Mutating a minibinder against a DUF2399 domain-containing protein

An arginine ringed by acidic binder side chains was the most distinctive residue of the site on the target, a DUF2399 domain-containing protein. An 86-residue minibinder met this site with its β-strands and their connecting loops. All structures and changes in binding described here were predicted by computation, and none was checked by measurement.

Target sequence: MRARADLGLVTHVTVQEWRAAAERPWAVAGQDVFACENPQVLQAAARAGTSTPLLCTSGNPATVALYALDRLIADGVTVRYHGDFDVAGIRMAKRLFDRGVRPWRYSAGDYLDAVVSARLPLGGPVPDTPWSPGLAEAMREHQVAVHEEAVLALLLDDLNR

Starting binder: MLKLEEIFLYEDKDEIFVVYRAENFIIEVEYDKLGNYYIAAVWKEIGDDDPKLDEIKKKVKKKLTLEDIEKIAEKLLEKVIKRLNQ

Modelled complex:
Amino acid sequence: MRARADLGLVTHVTVQEWRAAAERPWAVAGQDVFACENPQVLQAAARAGTSTPLLCTSGNPATVALYALDRLIADGVTVRYHGDFDVAGIRMAKRLFDRGVRPWRYSAGDYLDAVVSARLPLGGPVPDTPWSPGLAEAMREHQVAVHEEAVLALLLDDLNR
Amino acid sequence: MLKLEEIFLYEDKDEIFVVYRAENFIIEVEYDKLGNYYIAAVWKEIGDDDPKLDEIKKKVKKKLTLEDIEKIAEKLLEKVIKRLNQ
């Protein structure tokens, strides 16, 4: 019996689920895989019935996410990552982008569009953001964090393509 | 007692992040140079739903080296192992 992942029916996975199914191909070379930080994005994508591959990195040691993403990149998959606009999210993104993961709606412009209605305080000094140098500048100026939930509709629009 | 193997290193001007493996333990140490603190955590690698066994966060006054970070990881792991053997 063929696994549902081989038919594209299991498109929304946690890193733990990915790790447990390590010998089954989930994505092929030339395909885009999206990655998110928070399980709320994964849950919303499932409710919306999206078929675009989405991986959630939450709830694991950092190495589990890094290993899974390294495997995808080695297989020729393009991985695109969105995380919270906060200090922890920036640090995680830096590590991932250093390894070849691409940003997903994670630019200065994306932040500035979202920050207009946000009120969460930023909890410390923002590191540099090499993929979008204006992002760190904007975050330092505004001192507001923006979590993935605040931009969920935009993320879902991308996953419905 | 257990020998740490470095399995991941990320370093830039803002941070050092190092991950070690010792048998089926994973030890992560994040040194935030901007905030002058580190977070160290020990996980048990069981392959599915890996539990976090301990985590500490401490302020530092002195710049940490990679050698310092390795000692932090060793001490936290030894503490966890001692607790598990009780």

That arginine, Arg91, shared a target helix with Lys94 and Arg95, opposite binder Asp12, Asp14, Glu15, Glu30 and Asp32. Nearby, target Pro61, Ala62 and Thr63 lay against binder Phe17, Val19, Glu28 and Trp43. A script chose the mutations, and each variant was built on and compared with the baseline, the best design so far.

The Asp12Ser/Gly47Ser variant was predicted to bind the target about as well as the starting design, which remained the baseline. Binder position 12 lost its salt bridge to target Lys94, while the backbone of Ser47 gained a hydrogen bond to target Gln16. Either the bridge mattered little or gains elsewhere offset it.

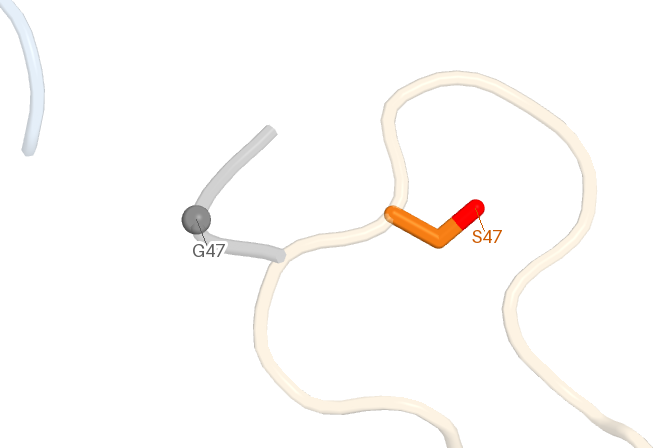
Gly47Ser is shown with the old binder laid onto the new pose, the old residue gray and the new orange; target residues, blue in close-ups, are too distant to appear. Only one of the repeated predictions is pictured each time, with dashes for its possible hydrogen bonds; a bond that most other predictions lack is treated as absent in the text.

The modelled interface after Asp14His/Glu28Gly was plausibly far less stable. Binder Asp14 had paired with target Lys94, and binder Glu28 had rested on target Pro61 and Ala62, hydrogen bonding to the latter's backbone. The variant could not be placed reliably, so the loss of these interactions was only a possible cause.

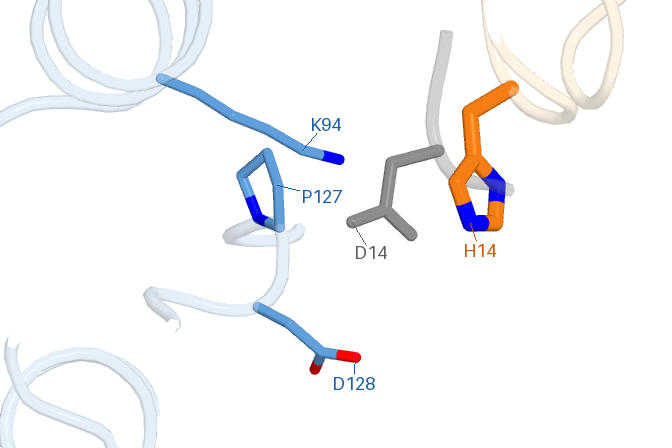
Asp14His is shown with target Lys94, Pro127 and Asp128.

Lys13Glu/Glu15Asp likely left predicted complex formation unaffected, and was not kept. Binder position 13 lost its salt bridge to target Asp128, and the shorter acid at 15 paired with target Arg91 instead of Arg95. The neighboring arginines may have let either length of acid find a partner.

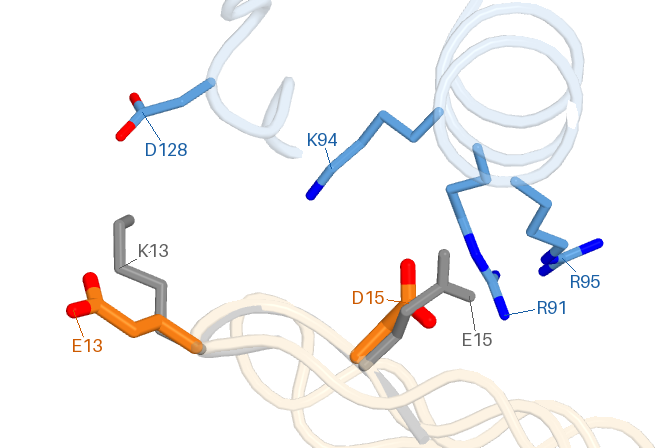
Glu15Asp and Lys13Glu are shown with target Arg91, Lys94, Arg95 and Asp128.

With Asp14Ile/Phe17Tyr, the computed complex seemed far more loosely bound. No dependable arrangement emerged to explain why. Isoleucine removed the charge facing target Lys94, and tyrosine added a hydroxyl where binder Phe17 had lain against target Ala62 and Arg95. Either could have been costly.

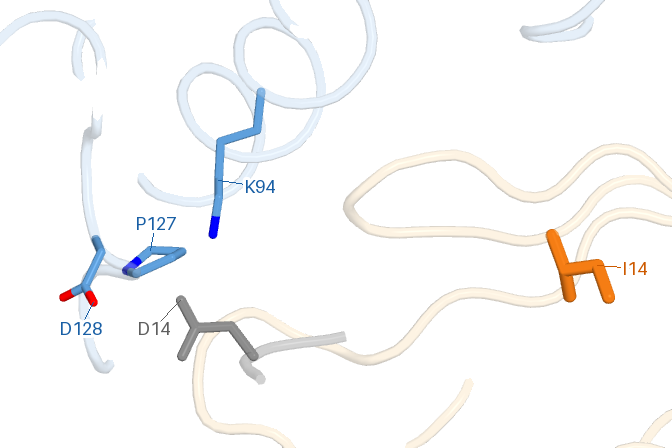
Asp14Ile is shown laid onto the earlier design's pose, with target Lys94, Pro127 and Asp128.

For the Phe8Leu/Glu45Arg variant, predicted binding probably improved, and it became the baseline. On the binder's first strand, Leu8 only grazed target Leu66 and Arg99, against which phenylalanine had nestled. In a binder loop, Arg45 replaced a salt bridge to target Arg19 with a like-charge pairing. Although binder Asp50 gained contact with target Pro61, the contacts did not readily explain the improvement.

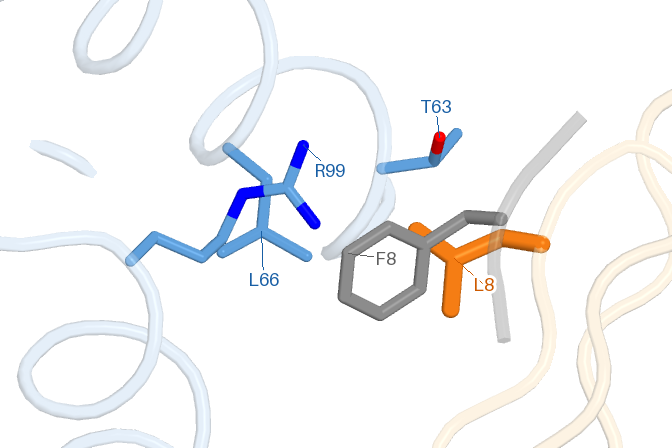
Phe8Leu is shown with target Thr63, Leu66 and Arg99.

The Asp12Asn/Asp14Gly variant was predicted to bind worse than this new baseline. Both binder aspartates had formed salt bridges with target Lys94. Asn12 merely brushed that lysine, and Gly14 made a backbone hydrogen bond to target Arg91. Less negative charge beside the basic helix, or a floppier loop, may have been responsible.

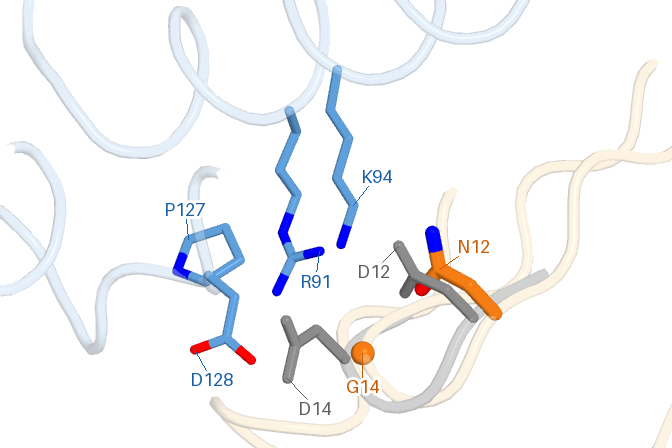
Asp14Gly and Asp12Asn are shown with target Arg91, Lys94, Pro127 and Asp128.

After Glu28Arg/Asp48Ala, the modelled interface was plausibly less stable. Binder Glu28 had hydrogen bonded to the backbone of target Ala62 and Thr63, whereas Arg28 made only glancing contact there. Binder position 48 also lost its packing against target Ala20. A carboxylate can accept hydrogen bonds from backbone amides and an arginine side chain cannot, which may explain part of the decline.

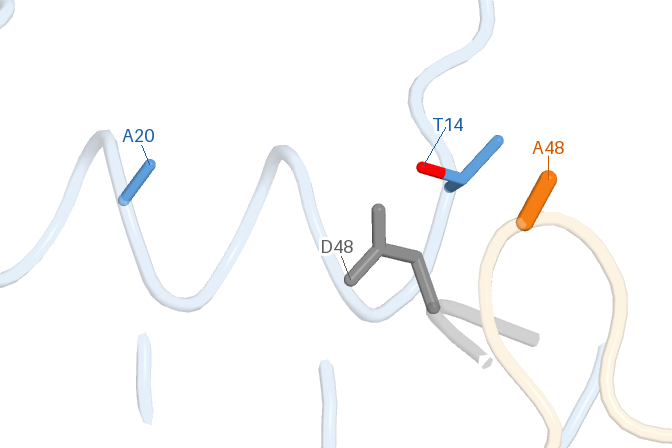
Asp48Ala is shown with target Thr14 and Ala20.

Glu28Met/Glu30Pro was predicted to strongly disfavor complex formation. On the binder's third strand, Met28 still touched target Ala62 but lacked glutamate's hydrogen bonds, and Pro30 gave up the salt bridges to target Arg91 and Arg95. Proline, which has no backbone amide hydrogen, may also have disturbed the strand.

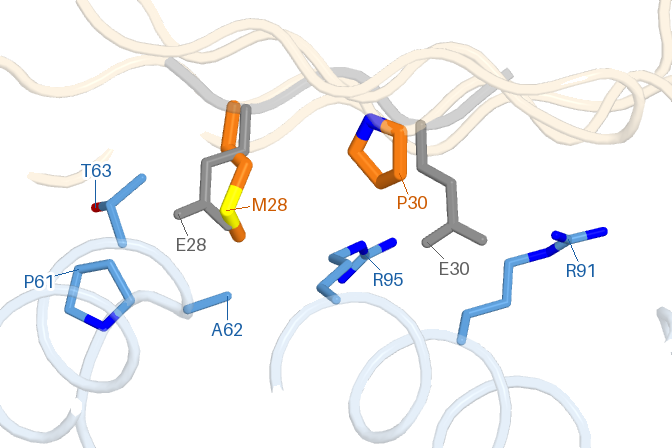
Glu28Met and Glu30Pro are shown with target Pro61, Ala62, Thr63, Arg91 and Arg95.

With Glu15Ala/Leu34Gly, the modelled complex seemed much more loosely bound. Binder Ala15 could not keep the salt bridge to target Arg95, and Gly34 lacked the side chain that had rested on target Pro125 and Pro127. Charge pairing and nonpolar contact were lost together, so their costs could not be separated.

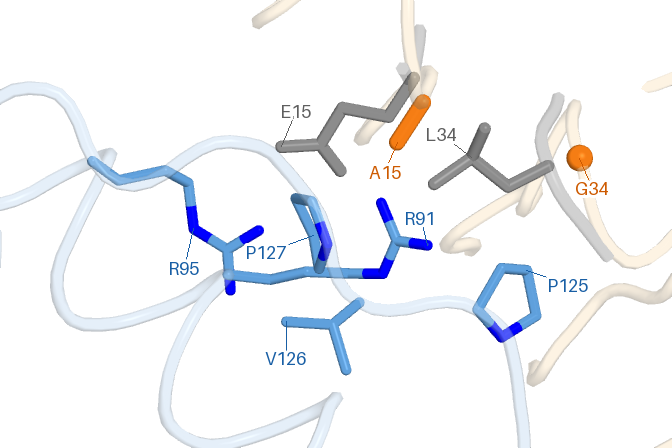
Leu34Gly and Glu15Ala are shown with target Arg91, Arg95, Pro125, Val126 and Pro127.

For the Phe17Met/Asp32Phe variant, computed binding probably deteriorated sharply. Binder Met17 preserved the contacts with target Ala62 and Arg95, while Phe32 lay against target Arg91 without the former salt bridge. That pointed to the missing charge, though methionine may also have been a poor substitute for the ring.

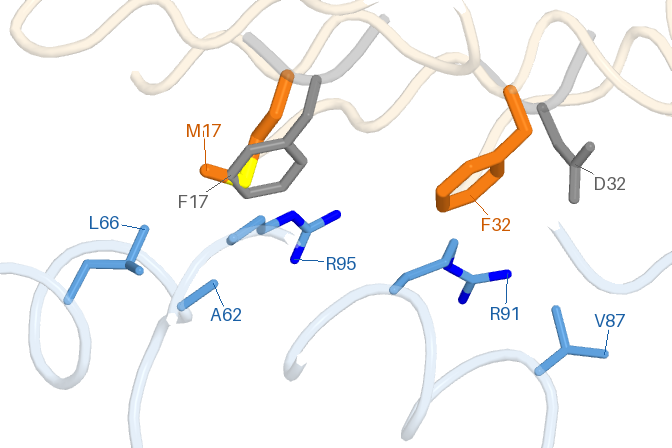
Phe17Met and Asp32Phe are shown with target Ala62, Leu66, Val87, Arg91 and Arg95.

The Glu15Pro/Glu28Asp variant was expected to bind far worse. Its position on the target was too uncertain to assign contacts. Proline removed an acid facing target Arg95 and may have distorted the binder's second strand, while Asp28 may have been too short to reach the target backbone.

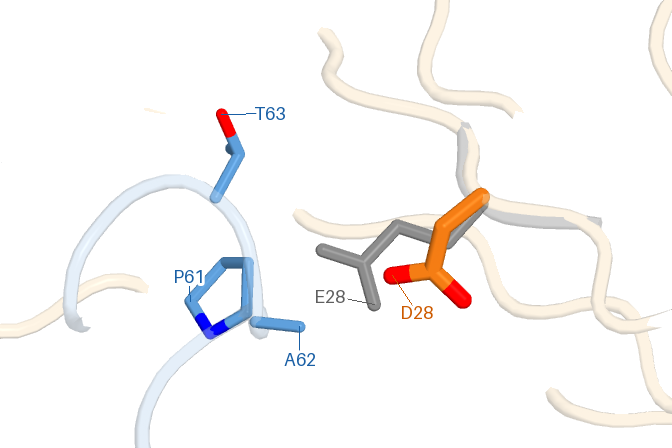
Glu28Asp is shown laid onto the earlier design's pose, with target Pro61, Ala62 and Thr63.

The predicted interface after Asp32Trp/Trp43Tyr was plausibly less stable. Binder Trp32 leaned on target Arg91 and Pro127 in place of the salt bridge, and binder Tyr43 kept contact with target Pro61 but not Asn60. Again an aromatic ring seemed not to replace the acid at 32, although the smaller ring at 43 could have contributed.

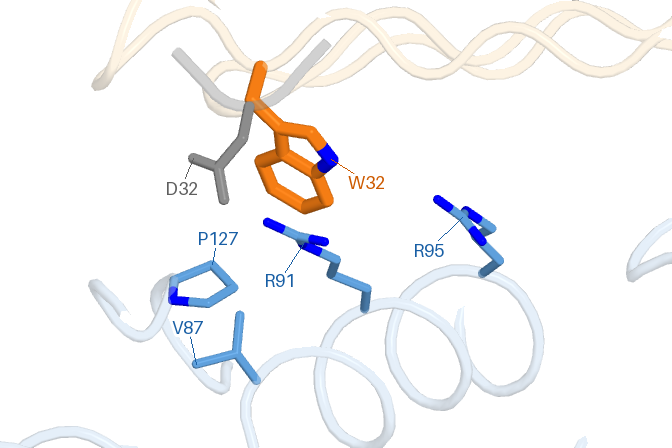
Asp32Trp is shown with target Val87, Arg91, Arg95 and Pro127.

Tyr10His/Glu15Lys likely disfavored complex formation by a large predicted margin, and gave no trustworthy structure of the complex. Binder Tyr10 had lain against target Arg95 and Asp98. Lysine at binder position 15 put a positive charge where glutamate had faced target Arg91 and Arg95, making repulsion a reasonable guess.

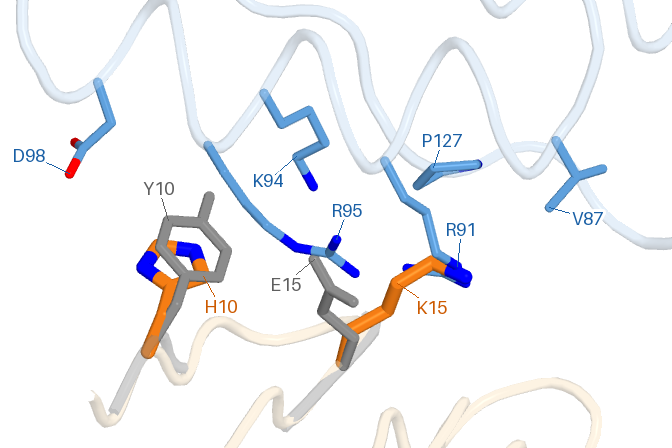
Tyr10His and Glu15Lys are shown laid onto the earlier design's pose, with target residues including Arg91, Lys94, Arg95 and Asp98.

With Glu74Gln/Asn85Gly, the computed complex seemed just as tightly bound, and the baseline stayed. Both positions lay on the binder's helix and had no persistent target contact before or after, which fitted the neutral result.

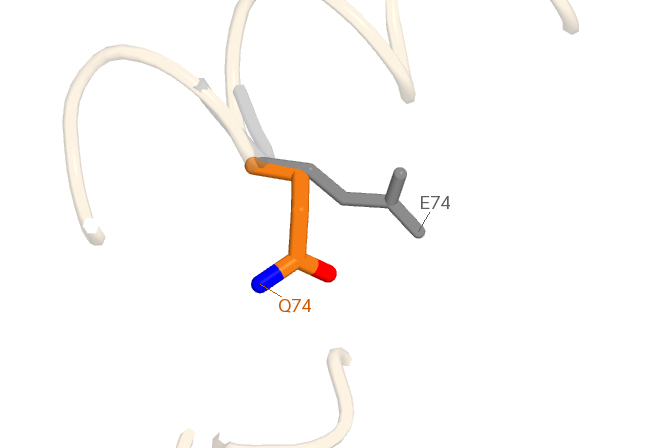
Glu74Gln is shown, with no target residue near enough to draw.

For the Tyr10Leu/Asp50Phe variant, predicted binding probably improved, and both mutations were carried forward. Binder Leu10 kept contact with target Arg95 but not Asp98. In the binder's loop, Phe50 gave up a salt bridge to target Arg19 and covered target Val64 as well as Pro61. Broader nonpolar packing may have outweighed the losses, which included the bridge from binder Asp14 to target Lys94, but neither mutation was tested alone.

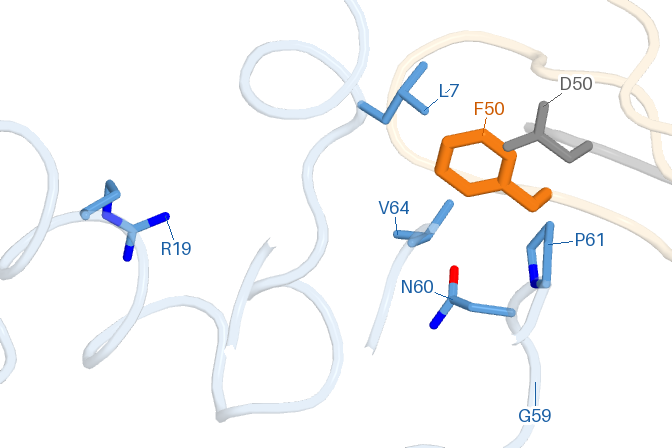
Asp50Phe is shown with target residues including Arg19, Asn60, Pro61 and Val64.

The Arg21Glu/Ala41Glu variant was predicted to bind better than that baseline and replaced it. Neither strand position held a lasting target contact before or after, although binder Trp43 gained contact with target Gly59. Direct contacts thus explained little. A more negative binder may have suited the basic site at longer range.

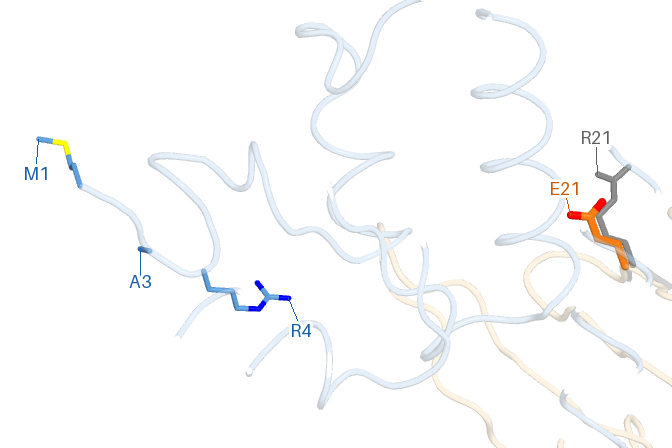
Arg21Glu is shown with target Met1, Ala3 and Arg4.

After Tyr37Phe/Phe50Met, the modelled interface was plausibly less stable. Binder position 37 lost a faint contact with target Val87, and Met50 touched only target Pro61, where phenylalanine had also covered Asn60 and Val64. A broad ring may have fitted this patch better than a flexible chain, though the lost hydroxyl at 37 could also have mattered.

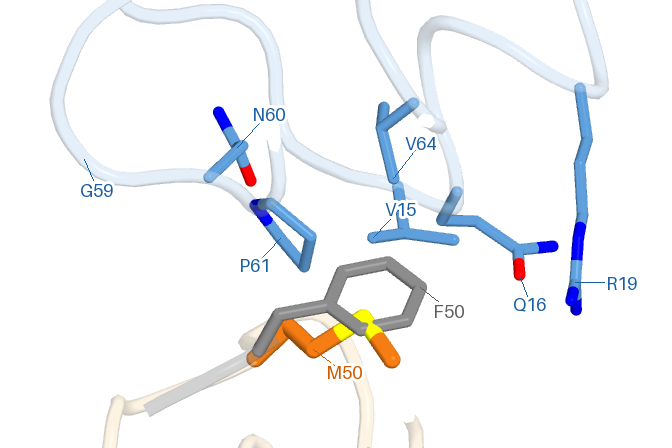
Phe50Met is shown with target residues including Gly59, Asn60, Pro61 and Val64.

Val19Ala/Glu55Lys likely made no difference to predicted complex formation, and was not kept. Binder Ala19 still met target Thr63, which gained packing from binder Leu8 and a hydrogen bond from binder Glu28, perhaps compensating for the smaller side chain. Binder position 55 had no sustained target contact in either form.

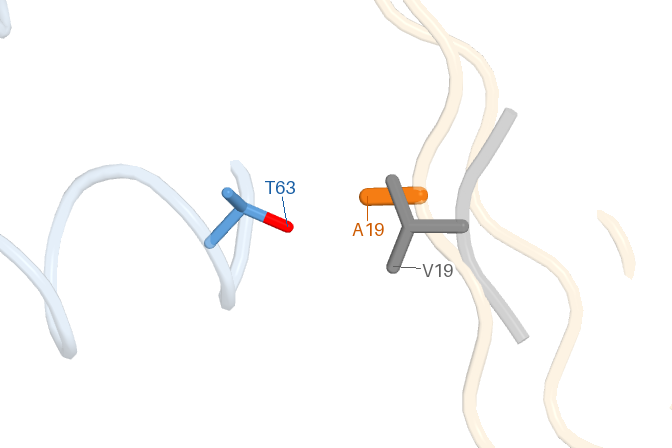
Val19Ala is shown with target Thr63.

The best design overall combined Phe8Leu/Glu45Arg, Tyr10Leu/Asp50Phe and Arg21Glu/Ala41Glu. It was predicted to bind far better than the starting design, with a confidently modelled interface.

Final binder: MLKLEEILLLEDKDEIFVVYEAENFIIEVEYDKLGNYYIAEVWKRIGDDFPKLDEIKKKVKKKLTLEDIEKIAEKLLEKVIKRLNQ

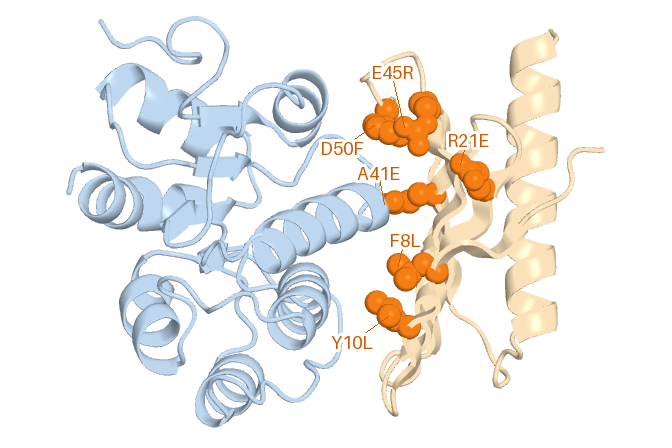
The whole final complex is shown with the target pale blue, the binder pale orange and the side chains that differ from the start as orange spheres.

The predictions favored a binder that met target Arg91 and Arg95 with acids at positions 15, 30 and 32, and offered glutamate at 28 to the backbone of target Ala62 and Thr63. Around these polar contacts they favored nonpolar packing: binder Phe17 on target Ala62 and Arg95, binder Leu34 on target Pro125 and Pro127, and the large rings of binder Trp43 and Phe50 around target Pro61. Leucines at binder positions 8 and 10, arginine at 45 and glutamates at 21 and 41 accompanied gains for less clear reasons.

Serine at binder position 12, glutamate at 13, aspartate at 15 and alanine at 19 appeared tolerated. The predictions argued against replacing Asp14 or Glu28, removing the acids facing target Arg91 and Arg95, putting proline in the contacting strands, or shrinking the side chains at 34, 43 and 50. Because every mutation came with a partner, each of these preferences remained an inference from pairs.